The target is S-adenosylmethionine decarboxylase from a Candidatus Aenigmatarchaeota archaeon, possibly a single domain of it: MRNISREYEKEATIVLYECAKFPKDFKEMIEILNNIAELANVRIVSYCEHQHSNGAKSLAAIVEESNINLSEWLEYNTFIVRISSCNPNSNFEKVKSYLEKRLECKESKIDERKVQLYLNK

The starting binder is a 118-residue nanobody: EVQLVESGGGLVQPGGSLRLSCAASGYSVDVYGSGWYRQAPGKGREFVAAINVADRTNYADSVKGRFTISRDNSKNTVYLQMNSLRAEDTAVYYCAAGLTSNLPPLYWGQGTQVTVSS

In silico complex, binder last:
Amino acid sequence: MRNISREYEKEATIVLYECAKFPKDFKEMIEILNNIAELANVRIVSYCEHQHSNGAKSLAAIVEESNINLSEWLEYNTFIVRISSCNPNSNFEKVKSYLEKRLECKESKIDERKVQLYLNK
Amino acid sequence: EVQLVESGGGLVQPGGSLRLSCAASGYSVDVYGSGWYRQAPGKGREFVAAINVADRTNYADSVKGRFTISRDNSKNTVYLQMNSLRAEDTAVYYCAAGLTSNLPPLYWGQGTQVTVSS
């Protein structure tokens, strides 16, 4: 029988549709990453960047509490952010609201889930 | 386009106060980090204060306790309240946007002169 831990991981996928203002370069991608981290109350440890053959940018970060991923889908005018954190004070709704304004999107969706952890015997 | 317009500079006596304003256009101040920098004659530009998108503030040691940065989202404006001014605070003060703890600003204003003299 598994014993439920008080700790759990929070995950969110935020999809921003019909964005009018994509980051111009990786400086702006990193600026967005840093602002997400401040709003989600997580600390960035390291990150890596990659520009795909179609010009779309990706940024993946390790945070103290888990990770953050940013992806551009230029052919669909769509930006996707995936966040995980074990910090219970993380606020993904503030991140969604920030991204809506920063990227000037017409619509966004957020899907959140809880990843339950279990104590070992 | 992004524009930052500073105002509120001037001449003030030691111990006096000034409030600098930075009116932003082309973006919302709640989605960029904002900051103030200053440059004294013959010196490099130095950090003064910052407020990030999560409303956390940071100050240079030389101004802690005397200066306060704030943001008014309804007016799209960032402020620097400067109290207990000293001669060494004399500088051109620049508003900046897009800075984070480990990235320099993306945008700069034109600057406003602050002179502290008796």

The site is largely helical. One stretch of the target presents acidic Glu28, Glu31 and Glu38, polar Asn34 and Asn35, and hydrophobic Ile30 and Leu39, while another supplies Tyr98, Lys101 and Arg102. Numbering is sequential along each chain and follows no antibody scheme. Each variant is compared with its parent, the best design up to that point. All structures and effects on binding are computed, not measured.

## Tyr32→Arg with Leu99→Ile

Together, Tyr32→Arg in CDR1 and Leu99→Ile in CDR3 come out far behind in the prediction. The parent's Tyr32 rests against target Glu31 and Arg102, whereas its Leu99 makes no lasting contact. The variant cannot be placed reliably, and this pairing does not reveal which mutation is responsible.

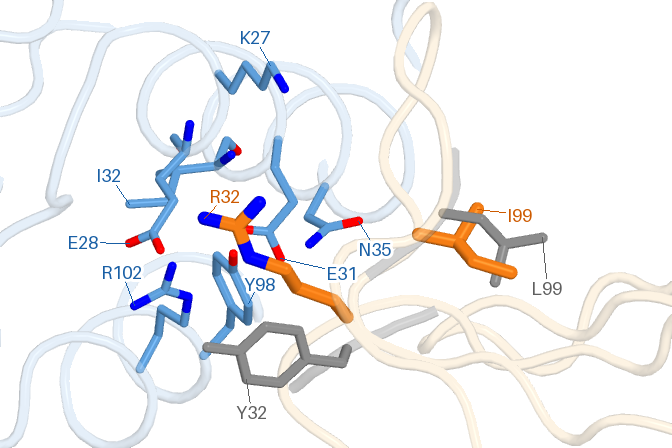
Tyr32→Arg and Leu99→Ile are overlaid on the parent's pose, with old side chains gray, new ones orange and target residues, including Glu31 and Arg102, blue. Each close-up shows one of several predicted models, with close polar atoms joined by dashes; only those that persist from model to model count as bonds in the text.

## Tyr32→Arg

With Tyr32→Arg alone, predicted affinity falls steeply. Again no dependable pose emerges, so the arginine suffices for the loss. It might pair with target Glu31, but removing the aromatic ring and bringing a positive charge near target Arg102 plausibly cost more in this parent.

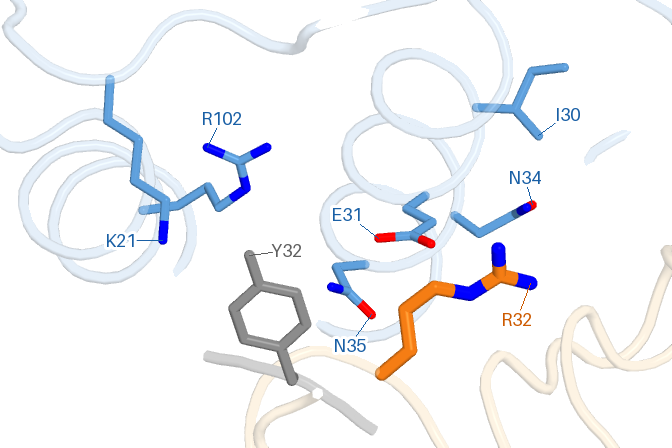
Tyr32→Arg is shown with target residues including Glu31, Asn35 and Arg102.

## Asp30→Tyr

Asp30→Tyr in CDR1 is predicted to diminish binding greatly. The aspartate forms a salt bridge with target Lys101, which a neutral ring cannot reproduce. The variant's placement is uncertain, and either lost charge or added bulk could be the cause.

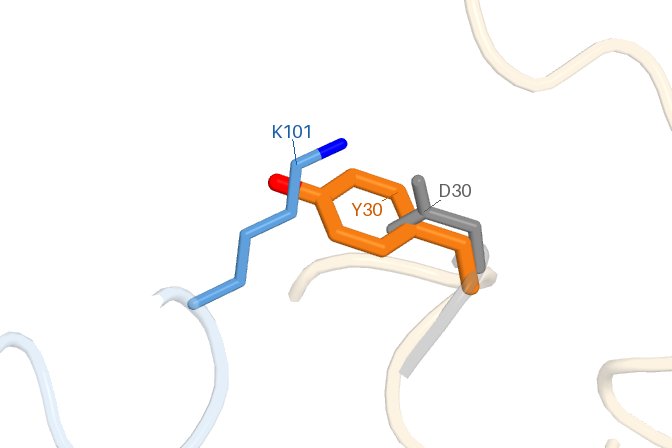
Asp30→Tyr is overlaid on the parent's pose beside target Lys101.

## Asn52→Thr

The modelled interface improves with Asn52→Thr in CDR2. Both side chains hydrogen-bond to target Glu38 and lie against it, but binder Arg56 now packs against that glutamate as well. The compact, branched threonine may let the loop settle more closely around Glu38. This variant becomes the parent.

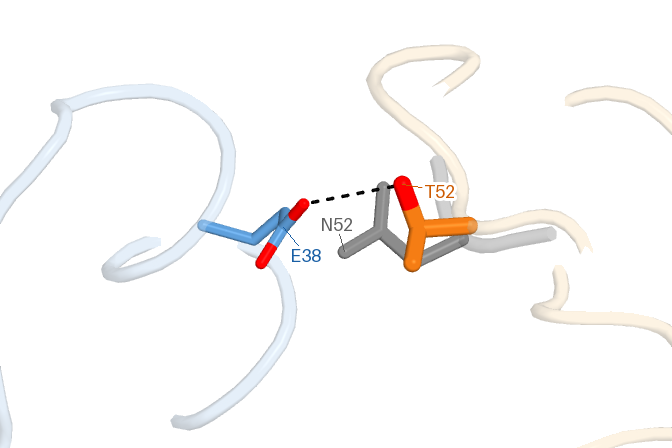
Asn52→Thr is shown beside target Glu38.

## Tyr32→Arg on the Thr52 parent

Repeated on the new parent, Tyr32→Arg lowers predicted affinity sharply. Here the tyrosine both packs against target Glu31 and Arg102 and hydrogen-bonds to the latter. The arginine variant finds no convincing pose, so Thr52 evidently does not compensate.

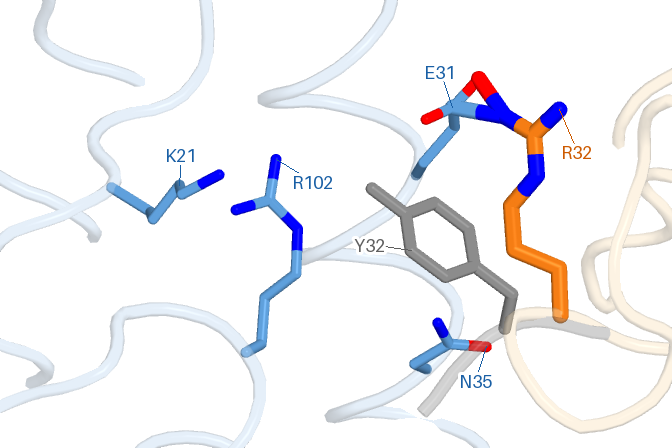
Tyr32→Arg appears with target Lys21, Glu31, Asn35 and Arg102.

## Leu106→Gly

Leu106→Gly in CDR3 comes out behind in the prediction. Leucine leans on target Glu31, while glycine only grazes target Lys27. Elsewhere, binder Ala54 gains contact with target Leu39, and binder Val31 loses contact with target Arg102. Deleting the side chain probably sacrifices useful packing and may loosen the loop.

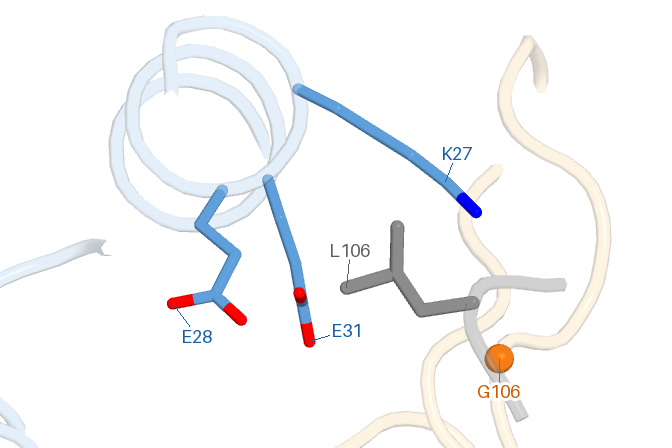
Leu106→Gly is shown with target Lys27, Glu28 and Glu31.

## Tyr32→Arg with Asn102→Ile

Combining Tyr32→Arg with Asn102→Ile in CDR3 is predicted to boost binding, and both mutations are carried forward. Arg32 forms salt bridges with target Glu28 and Glu31, although it lies near the like charge of target Arg102. Where Asn102 only brushed target Asn34, Ile102 packs against target Ile30, Asn34 and Tyr47. The hydrogen bond to Asn34 passes from binder Thr100 to Ser101, and binder Leu103 and Leu106 gain contact with target Lys27.

Since Arg32 alone fares so poorly on the same parent, Ile102 accounts for the reversal, perhaps by anchoring CDR3 so that the arginine can reach the glutamates. Ile102 is not tested alone, so whether Arg32 adds anything remains open.

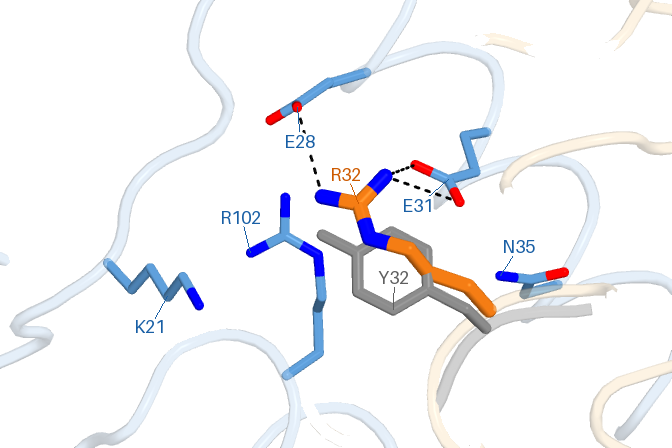
Tyr32→Arg is shown with target residues including Glu28, Glu31 and Arg102.

## Asp30→Asn

Predicted affinity falls a long way with Asp30→Asn. Asparagine is close to aspartate in size but cannot form the salt bridge to target Lys101, and the variant has no reliable pose. Taken with the tyrosine result, this points to the negative charge as the important property.

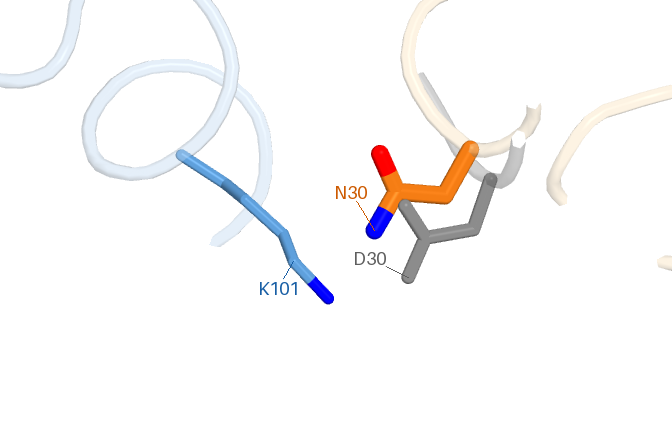
Asp30→Asn is superimposed on the parent's pose next to target Lys101.

## Val53→Arg

Val53→Arg in CDR2 comes out far behind in the prediction. Valine sits against target Asn35 and Leu39, a partly hydrophobic spot that probably accommodates a long, charged side chain poorly. The arginine's own contacts cannot be assigned with confidence.

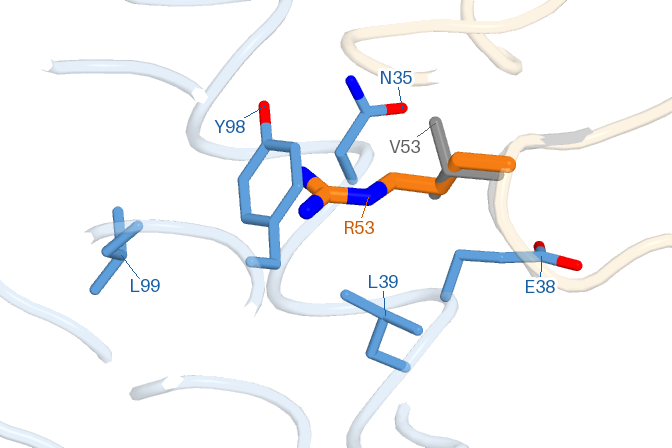
Val53→Arg is overlaid on the parent's pose near target residues including Asn35, Leu39 and Tyr98.

## Val31→Ser

Val31→Ser in CDR1 leaves predicted binding about level, and the parent is retained. Serine still packs against target Lys101 and Arg102, but lacks the valine's contact with target Tyr98 and its backbone hydrogen bond to target Asn35. Binder Arg56 also loses its bond to the backbone of target Glu38. Binder Val53 now reaches Tyr98, which may partly offset these losses.

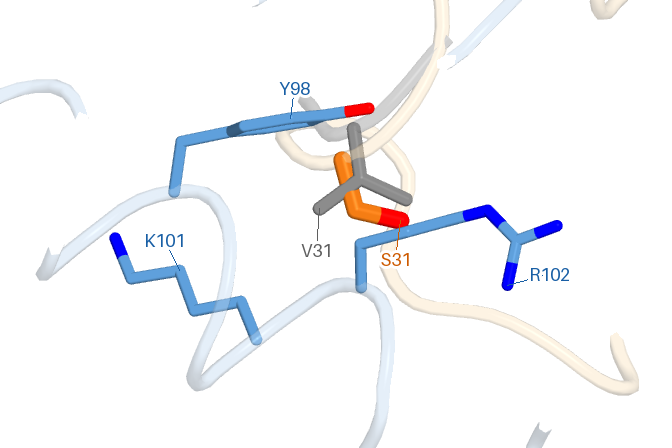
Val31→Ser is shown with target Tyr98, Lys101 and Arg102.

## Leu103→Arg

The modelled interface deteriorates severely with Leu103→Arg in CDR3. Leucine packs against target Lys27 and Ile30, whereas arginine merely skims target Ile30, Asn34 and Tyr47. The pose shifts: binder Thr100 leaves target Glu31, and binder Arg56 loses its packing against target Glu38 and its bond to that residue's backbone. A positive charge seems ill suited to a surface made of lysine and isoleucine.

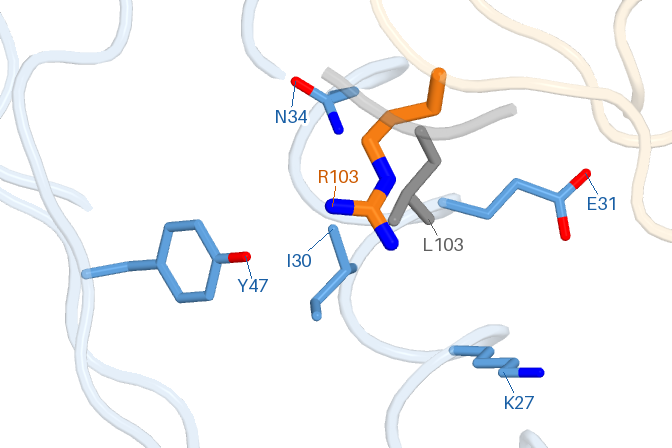
Leu103→Arg appears with target residues including Lys27, Ile30 and Tyr47.

## Val53→Ile

Predicted affinity is essentially unchanged by Val53→Ile, so valine stays. Isoleucine keeps the contacts with target Asn35 and Leu39 and adds target Tyr98, while the backbone of binder Ser101 gains a hydrogen bond to target Asn34. The position appears to tolerate a slightly larger aliphatic group without rewarding it.

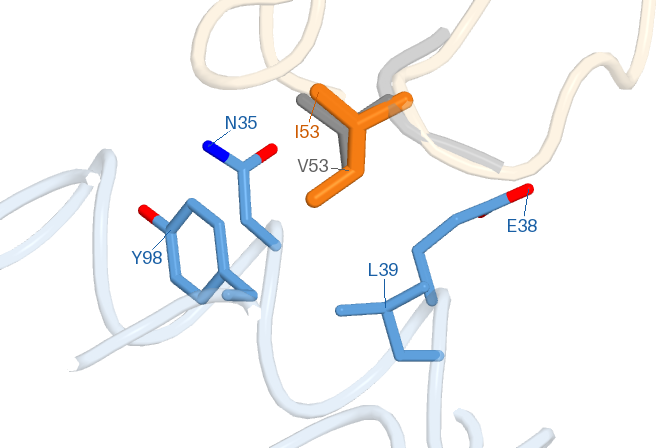
Val53→Ile is shown with target Asn35, Glu38, Leu39 and Tyr98.

## Ser101→His

Ser101→His in CDR3 is predicted to diminish binding. Serine's hydrogen bond to target Asn34 gives way to a glancing contact with target Glu38. Binder Ile102 and Leu103 also lose their packing against target Ile30 and Lys27, respectively, suggesting that the larger ring displaces its neighbours in the loop.

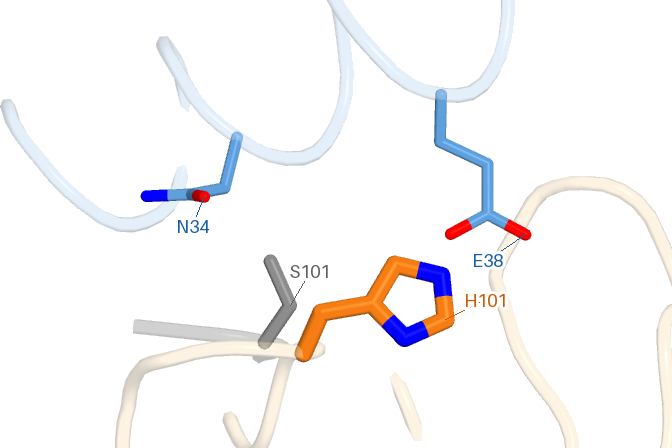
Ser101→His is shown with target Asn34 and Glu38.

## Ile102→Tyr

With Ile102→Tyr, predicted affinity drops heavily. Isoleucine fits against target Ile30, Asn34 and Tyr47, but the tyrosine variant has no trustworthy pose. Its long, rigid ring may be too large for a patch that suits isoleucine better than the polar asparagine.

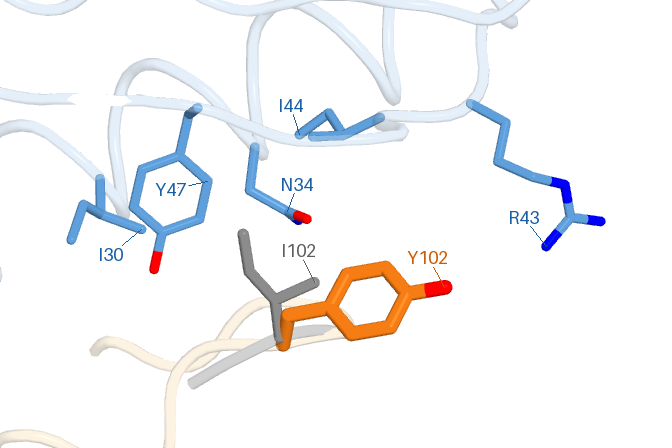
Ile102→Tyr is overlaid on the parent's pose near target residues including Ile30, Ile44 and Tyr47.

## Ala54→His

Ala54→His in CDR2 puts the variant far behind in the prediction. Alanine lies directly against target Glu38, where there may be little room for an imidazole ring. With no well-defined pose for the variant, crowding remains an inference.

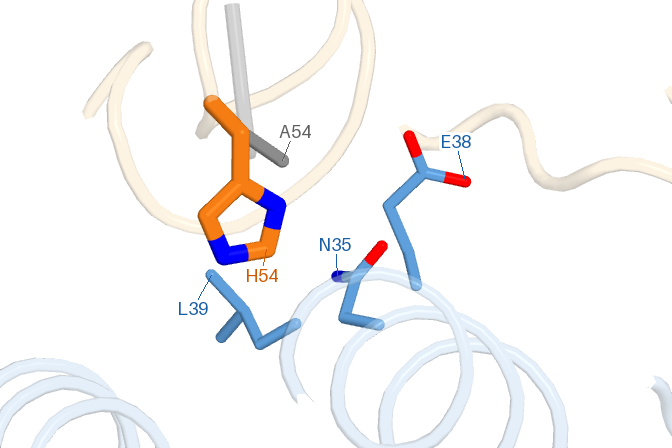
Ala54→His is superimposed on the parent's pose with target Asn35, Glu38 and Leu39.

## Ser101→Arg

The modelled interface deteriorates with Ser101→Arg. Arginine trades the hydrogen bond to target Asn34 for a salt bridge with target Glu38. As with histidine, binder Ile102 parts from target Ile30 and binder Leu103 from target Lys27. Both larger residues thus seem to disturb the same packing, and a new charge pair does not make up for it.

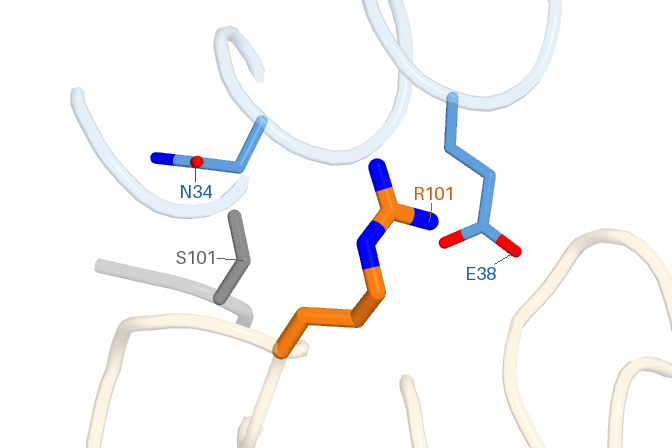
Ser101→Arg appears beside target Asn34 and Glu38.

## Gly26→Phe

Gly26→Phe in CDR1 makes little difference to predicted binding and is not kept. Either residue hydrogen-bonds to target Lys21 through its backbone, which may explain the indifference. Elsewhere, binder Ile102 exchanges target Asn34 for Ile44, the backbone of binder Ser101 bonds to Asn34, and binder Arg56 loses its hydrogen bond to target Asn41.

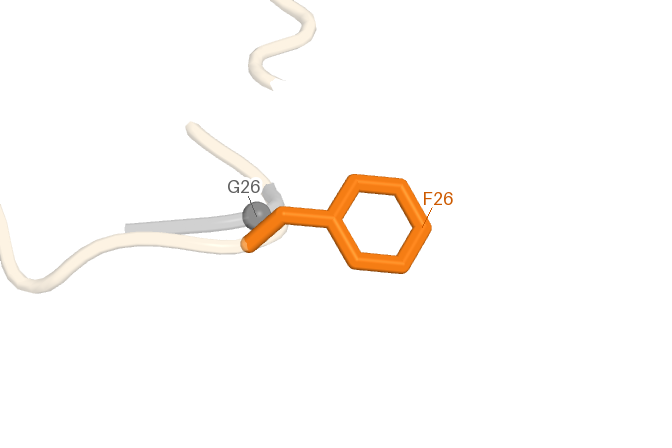
Gly26→Phe is shown with no target residue close enough to be drawn.

## Leu99→Ile

Predicted affinity rises with Leu99→Ile, and the mutation is kept. Leucine has no consistent contact, and isoleucine only just reaches target Asn34. The backbone of binder Ser101 gains a hydrogen bond to Asn34, while binder Ile102 loses its packing there. Similar shifts accompany the neutral Gly26→Phe, so the contacts do not explain the gain. An effect of side-chain branching on the shape of CDR3 is possible.

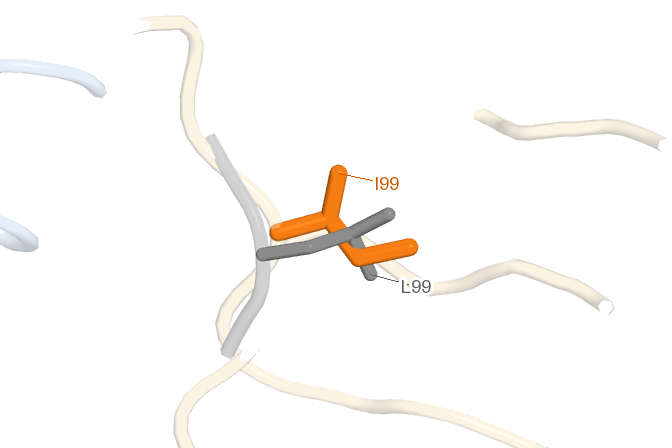
Leu99→Ile is shown with no target residue near enough to be drawn.

## The resulting design

The best design carries Tyr32→Arg, Asn52→Thr, Leu99→Ile and Asn102→Ile. It comes out far ahead of the start in the prediction, with a confidently modelled interface.

Its sequence is: EVQLVESGGGLVQPGGSLRLSCAASGYSVDVRGSGWYRQAPGKGREFVAAITVADRTNYADSVKGRFTISRDNSKNTVYLQMNSLRAEDTAVYYCAAGITSILPPLYWGQGTQVTVSS

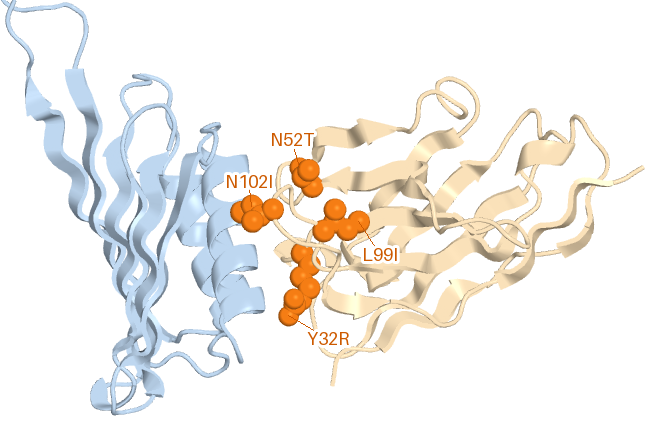
The whole complex is shown with the target pale blue, the binder pale orange and the side chains that differ from the start as orange spheres.

The predictions favour a binder that combines aliphatic packing with well-placed charges. In CDR3, Ile102 covers target Ile30, Ile44 and Tyr47, Leu103 lies against target Lys27 and Ile30, and Leu106 meets target Lys27, Glu28 and Glu31. Beside them, a small Ser101 hydrogen-bonds to target Asn34, and isoleucine is preferred to leucine at binder position 99.

In CDR1, they favour an acidic residue at position 30, facing target Lys101. Binder Arg32 pairs with target Glu28 and Glu31, but succeeds only alongside Ile102. In CDR2, compact Thr52 and Ala54 join Arg56 around target Glu38, while valine or isoleucine at position 53 covers target Leu39.

Binder positions 26 and 31 tolerate the substitutions tried. The changes to avoid, on the computed evidence, are neutralizing Asp30, placing arginine at the hydrophobic positions 53 or 103, enlarging Ala54, Ser101 or Ile102, and removing the side chain of Leu106.